User: The target is the C-terminal part of a ModE repressor domain protein from Campylobacterales.

Target sequence: MVVKVKTWIEDDSEHLIFGGGKTQVLELIDETGSISEASKKVGMNYKKAWTHIKILQEYIEDDLVVVNKGRESGGTTLTPKAKELILKYKQLEAEVKAYSTKRFQEIFIADGNVIHCTKDKQDV

Starting antibody Fv, with heavy (HC) and light (LC) chains each numbered sequentially: VH: QVQLVQSGAEVKKPGASVKVSCKAFGYTSTRYRIHWVRQAPGQGLEWVGWIRMNSGKTNYAQKFQGRVTMTRDTSISTAYMELSRLRSDDTAVYYCARQDAENLYLLIWGQGTMVTVSS VL: DIQMTQSPSSVSASVGDRVTIACRASESIEFSVNWYQQRPGKAPQLLIYAADDLQSGVPSRFSGSGSGTDFTLTINSLQPEDFATYYCQQTFEDPWTFGGGTKLEIK

Computed backbone of the complex, before any changes:
Amino acid sequence: MVVKVKTWIEDDSEHLIFGGGKTQVLELIDETGSISEASKKVGMNYKKAWTHIKILQEYIEDDLVVVNKGRESGGTTLTPKAKELILKYKQLEAEVKAYSTKRFQEIFIADGNVIHCTKDKQDV
Amino acid sequence: QVQLVQSGAEVKKPGASVKVSCKAFGYTSTRYRIHWVRQAPGQGLEWVGWIRMNSGKTNYAQKFQGRVTMTRDTSISTAYMELSRLRSDDTAVYYCARQDAENLYLLIWGQGTMVTVSS
Amino acid sequence: DIQMTQSPSSVSASVGDRVTIACRASESIEFSVNWYQQRPGKAPQLLIYAADDLQSGVPSRFSGSGSGTDFTLTINSLQPEDFATYYCQQTFEDPWTFGGGTKLEIK
């Protein structure tokens, strides 16, 4: 059995700031040099991917990408701030997953075997 | 419901200054910008600048640099725009409009403040 | 600054007509265009954002299209309340410049 965890960050009004999806888009931009290619790899519409990056830039009040308009090649590169965000999010995600995996073993496996599933939220 | 209410009409002489207020009502964080947009009689919309309510950071159109000052008081959810050394071509309706951090548009607008500059 | 060139500056049309208004950016702005309607004596009202996304509560006869530098606002089956002035606005970078406006008049 494997525990899975999703982690995302919201503002005080419960609006999504970023999480695994936006981090993955940024990583793919770094790898491909292209928002278009990154969006294809995650199955996201190009306009949606672009809009999400722009909105994330508003939340952090800094740039995340630089669109290079050159004679030889256009392309998109990450800013140092974007690389920093990726690293910090990946660190948070890894630590939460490690802790959750450890606690799952301690709570469900070592201490009482696998829980037999029932409707735990029945009114009785 | 979010609503922006602006201060009343002003009549000023050339060389004077004007300060327009814009008060936000409703559920709000300080995580938004107030944009200022003006419209001279019979003319189009002209972007003046914005202020971030949380930090007080501003950005002004180059045309207004040195004459406009935007401030805010977060304790009363109010933004201000002050325009100095007024000229007759500053006669316009001045609007405030709100940009929430998750949006790239201006949905909530104040009712506008008419500023008339005449001798 | 990014210039937004809007055309035509005015258009005369009848109720029920289909009207198209164009906006051109001086450089590529991807999808970063909003469209506003302004009735006389009133503040502008958002119709379309991100080039083609319809704002909640806006009638479906309004639509937007385009990307890069060329954008259009289309009004299908013009209604009496649609006689107003329309502005495009870019949000790609500061300053968030507006087009010159298109006045829609009854024929």

Model: All structures and outcomes here are computed predictions, with nothing measured in a lab.

User: Say we engineer HC R33K, LC E30K and LC D52F into the binder. Gain, loss, or no real change?

Model: A predicted loss, so the starting design stays. There, HC Arg33 forms a salt bridge with target Glu58, LC Glu30 meets target Tyr46 and Trp50, and LC Asp52 pairs with target Lys47. The candidate cannot be placed reliably, and no single mutation can be blamed.

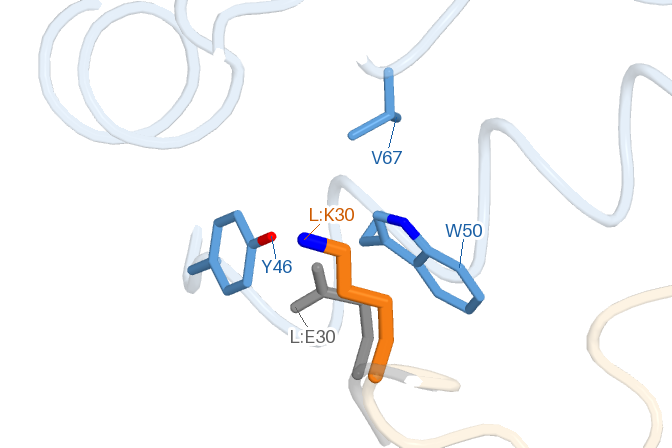
LC E30K, with the old side chain gray, the new one orange, and target Tyr46, Trp50 and Val67 blue. Dashes in these pictures mark polar contacts in a single prediction; the text goes by what most predictions agree on, which may be fewer bonds.

User: Does LC S32H strengthen or weaken the complex?

Model: It is predicted to strengthen it, and becomes the running best. In CDR-L1, serine only grazes target Trp50, whereas histidine rests against it, probably because a ring offers the indole more surface. Nearby, LC Phe31 replaces LC Phe92 against that tryptophan, while target Glu61 trades a salt bridge with HC Arg52 for a hydrogen bond with HC Ser55.

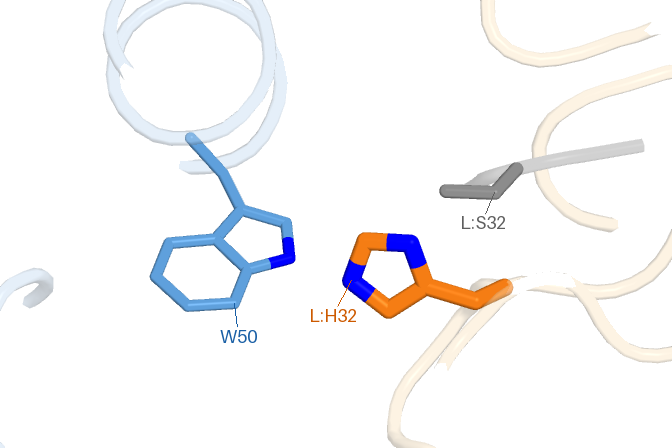
LC S32H beside target Trp50.

User: Tell me whether HC R52V leaves binding better or worse than the running best.

Model: Far worse, by prediction, so it is dropped. Arg52 in CDR-H2 pairs with target Glu58 and lies against target Glu61. The candidate has no dependable placement, but valine plausibly lacks the reach and charge for this acidic patch.

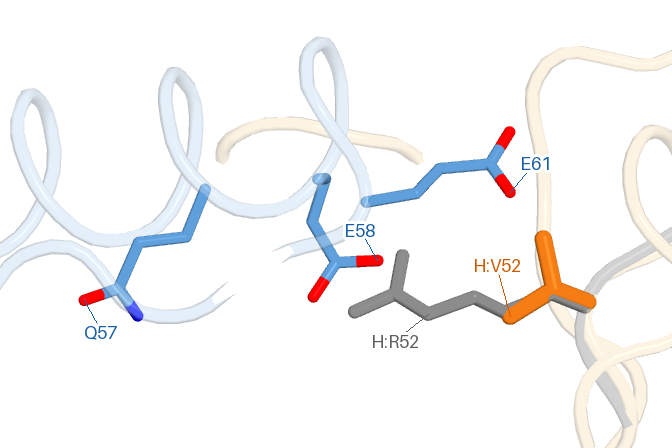
HC R52V laid onto the earlier design's pose, with target Gln57, Glu58 and Glu61.

User: Should HC L104V with LC E93R be considered a gain-of-binding variant?

Model: No, predicted binding is neutral, and neither is kept. In CDR-H3, valine contacts target Lys54 as leucine does. In CDR-L3, arginine turns a salt bridge with target Lys69 into a meeting of like charges, so that bridge may matter little, unless the mutations offset each other.

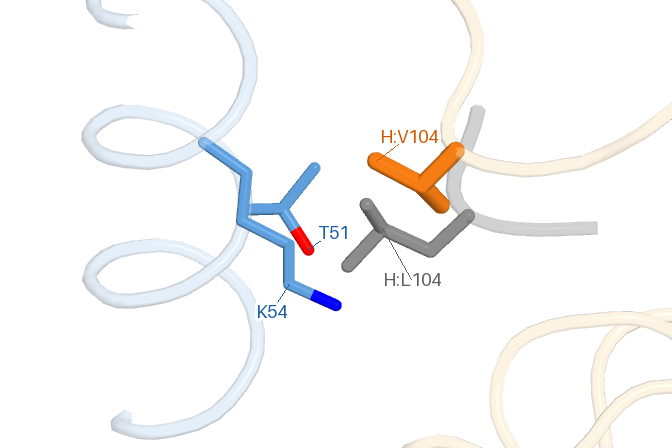
HC L104V with target Thr51 and Lys54.

User: Suppose we introduce HC S55R, A101H and E102V. Gain, loss, or no real change?

Model: A computed loss, so the running best stands. HC Ser55 hydrogen-bonds to target Glu61, while HC Ala101 and Glu102 only brush the target helix around Ile55. With the candidate's placement uncertain, the contacts cannot show which mutation hurts.

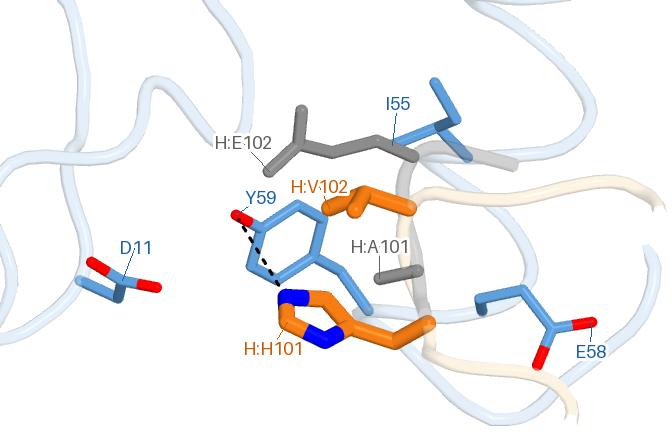
HC A101H and E102V with target Asp11, Ile55, Glu58 and Tyr59.

User: Does HC R31H strengthen or weaken the complex?

Model: Neither, in the prediction, so arginine stays. Both residues lean on target Tyr59 from CDR-H1. Histidine adds a hydrogen bond to that tyrosine's backbone, and HC Arg52 adds one to the backbone of target Glu58, without evident benefit.

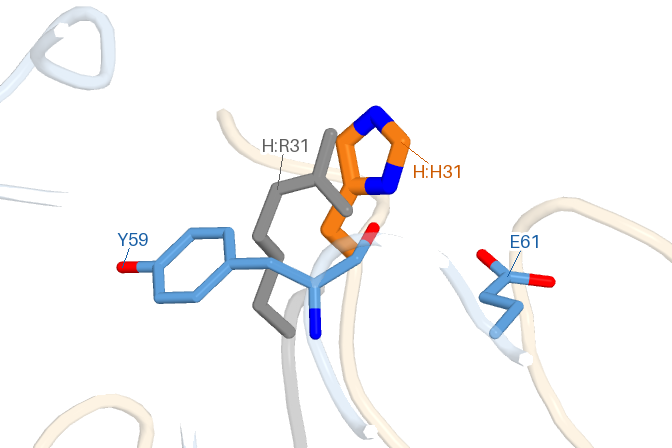
HC R31H with target Tyr59 and Glu61.

User: Is binding better or worse than the running best with HC L104F and LC D52R?

Model: It is predicted to be far worse, and both are discarded. HC Leu104 sits against target Lys54, and Asp52 in CDR-L2 pairs with target Lys47. No trustworthy arrangement emerges for the candidate. Phenylalanine might crowd the helix, arginine might repel Lys47, or both.

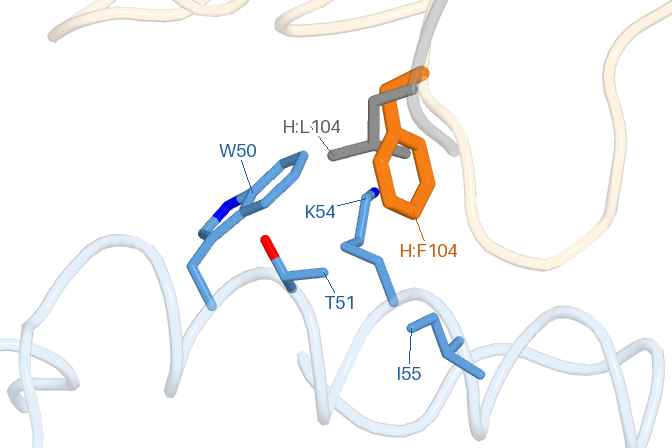
HC L104F with target Trp50, Thr51, Lys54 and Ile55.

User: Do HC R52H, HC A101M and LC H32I make a gain-of-binding variant?

Model: No, predicted binding falls sharply, and none is kept. The mutations remove the arginine paired with target Glu58 and the ring against target Trp50, and enlarge an alanine that skims the target helix. Any could matter, and the modelled complex is too uncertain to tell.

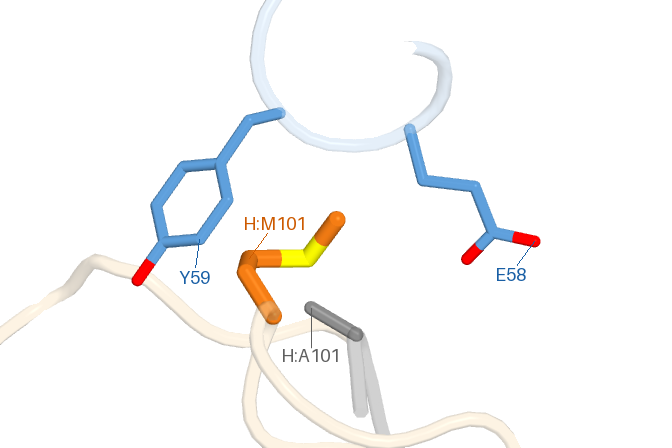
HC A101M with target Glu58 and Tyr59.

User: Say we make HC R33S alone. Gain, loss, or no real change?

Model: A large predicted loss, so Arg33 stays in CDR-H1. Short, neutral serine cannot reproduce its salt bridge with target Glu58, and the candidate finds no convincing position. That bridge is probably an anchor, although the candidate containing lysine here also loses, so charge alone may not suffice.

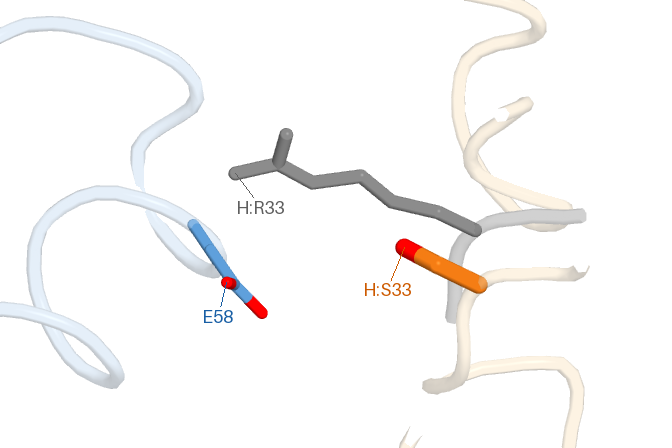
HC R33S with target Glu58.

User: Does HC R31H with LC E30D strengthen or weaken the complex?

Model: It strengthens the modelled complex, and both carry forward. HC His31 keeps the contact with target Tyr59. LC Asp30 retains glutamate's hydrogen bond to target Tyr46 and also nestles against it. HC Arg33 and LC Ala50 add contact with target Glu58 and Lys47 respectively, though HC Arg52 loses its salt bridge. Since R31H alone is neutral, the shorter aspartate probably helps, by itself or together with histidine.

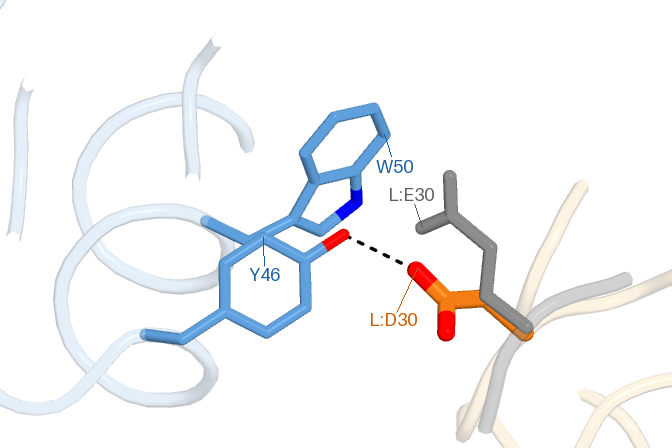
LC E30D with target Tyr46 and Trp50.

User: Tell me whether HC N103I with LC D53Q binds better or worse than the running best.

Model: Worse, as computed, so both are dropped. HC Asn103 only skims target Thr51 and Ile55, while LC Asp53 forms a salt bridge with target Lys47. Neither replacement holds a lasting contact. Losing the charge is a plausible cause, but it is not isolated, and HC Glu102 also moves near the like-charged target Asp11.

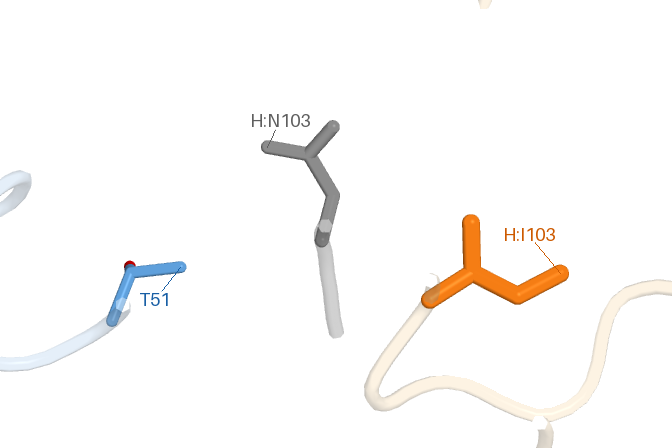
HC N103I with target Thr51.

User: Should HC L104P with LC T91I and W96Y count as a gain-of-binding variant?

Model: Yes, it gains predicted binding and becomes the running best. HC Pro104 extends leucine's contact with target Lys54 to Ile55 and Glu58. In CDR-L3, where neither old residue holds a contact, Ile91 makes a backbone hydrogen bond with target Lys54, replacing one from Phe92, and Tyr96 grazes that lysine. HC Ala101 settles against target Glu58 and Tyr59, and HC Arg52 regains its bridge. Proline may shape CDR-H3 to fit the helix, but the credit belongs to the trio.

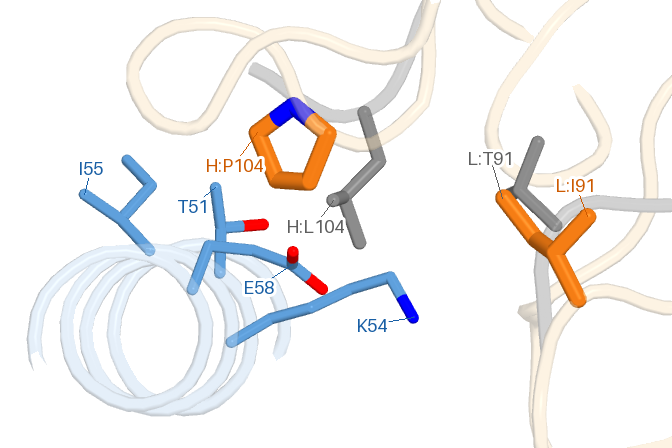
HC L104P and LC T91I with target Thr51, Lys54, Ile55 and Glu58.

User: Suppose we put in LC I91W. Gain, loss, or no real change?

Model: A predicted loss, so isoleucine stays. Tryptophan lies against target Lys54 but gives up the backbone hydrogen bond. HC Pro104 loses its hold on that lysine, as does HC Ala101 on target Glu58, suggesting that the bulky ring displaces CDR-H3.

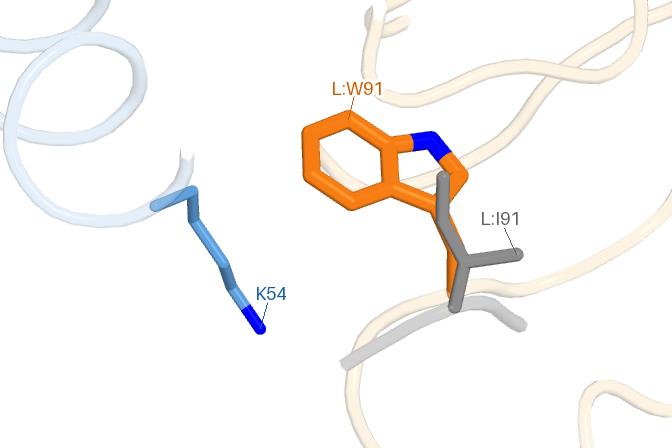
LC I91W with target Lys54.

User: Does HC H31W with LC E93R strengthen or weaken the complex?

Model: It is expected to strengthen it, and both are kept. HC Trp31 meets target Tyr59 as histidine does, perhaps benefiting from a broader ring. However, LC Arg93 swaps the salt bridge with target Lys69 for neighbouring like charges, and HC Glu102 loses a hydrogen bond to target His15. The contacts do not clearly explain the gain, and neither mutation is tested alone.

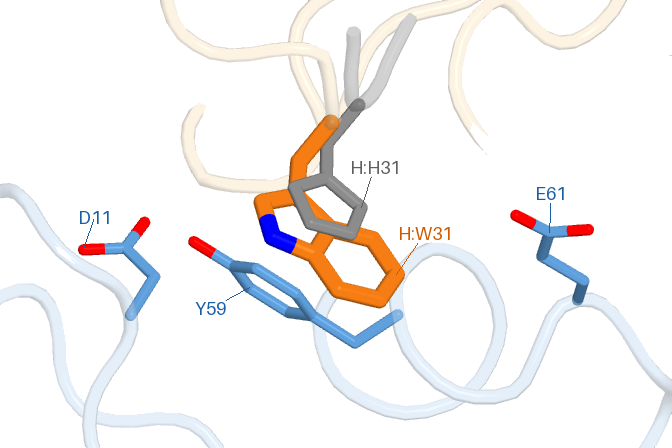
HC H31W with target Asp11, Tyr59 and Glu61.

User: Which design is best overall, and what does this target want from a binder?

Model: That last candidate is best, with a confidently modelled interface and far better predicted binding than the start. It carries HC R31W and L104P, plus LC E30D, S32H, T91I, E93R and W96Y.

Final sequence: VH: QVQLVQSGAEVKKPGASVKVSCKAFGYTSTWYRIHWVRQAPGQGLEWVGWIRMNSGKTNYAQKFQGRVTMTRDTSISTAYMELSRLRSDDTAVYYCARQDAENPYLLIWGQGTMVTVSS VL: DIQMTQSPSSVSASVGDRVTIACRASESIDFHVNWYQQRPGKAPQLLIYAADDLQSGVPSRFSGSGSGTDFTLTINSLQPEDFATYYCQQIFRDPYTFGGGTKLEIK

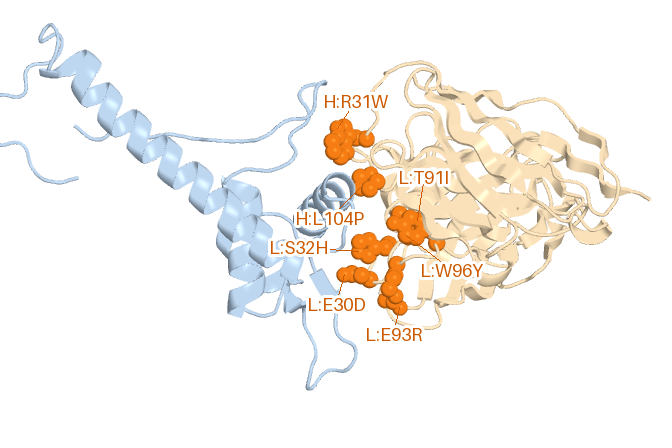
The final complex, with the target pale blue, the binder pale orange and side chains that differ from the start as orange spheres.

The predictions favor arginines at HC 33 and 52 facing target Glu58 and Glu61, and histidine at LC 32, beside LC Phe31, against target Trp50. With support only from combined mutations, they also favor aspartates at LC 52 and 53 for target Lys47, aspartate at LC 30 for target Tyr46, and tryptophan at HC 31 for target Tyr59. Around target Lys54, they prefer compact HC Pro104 with LC Ile91.

They argue against shortening either HC arginine or putting tryptophan at LC 91 and, more tentatively, against a bulky ring at HC 104 or removing the negative charges beside target Lys47.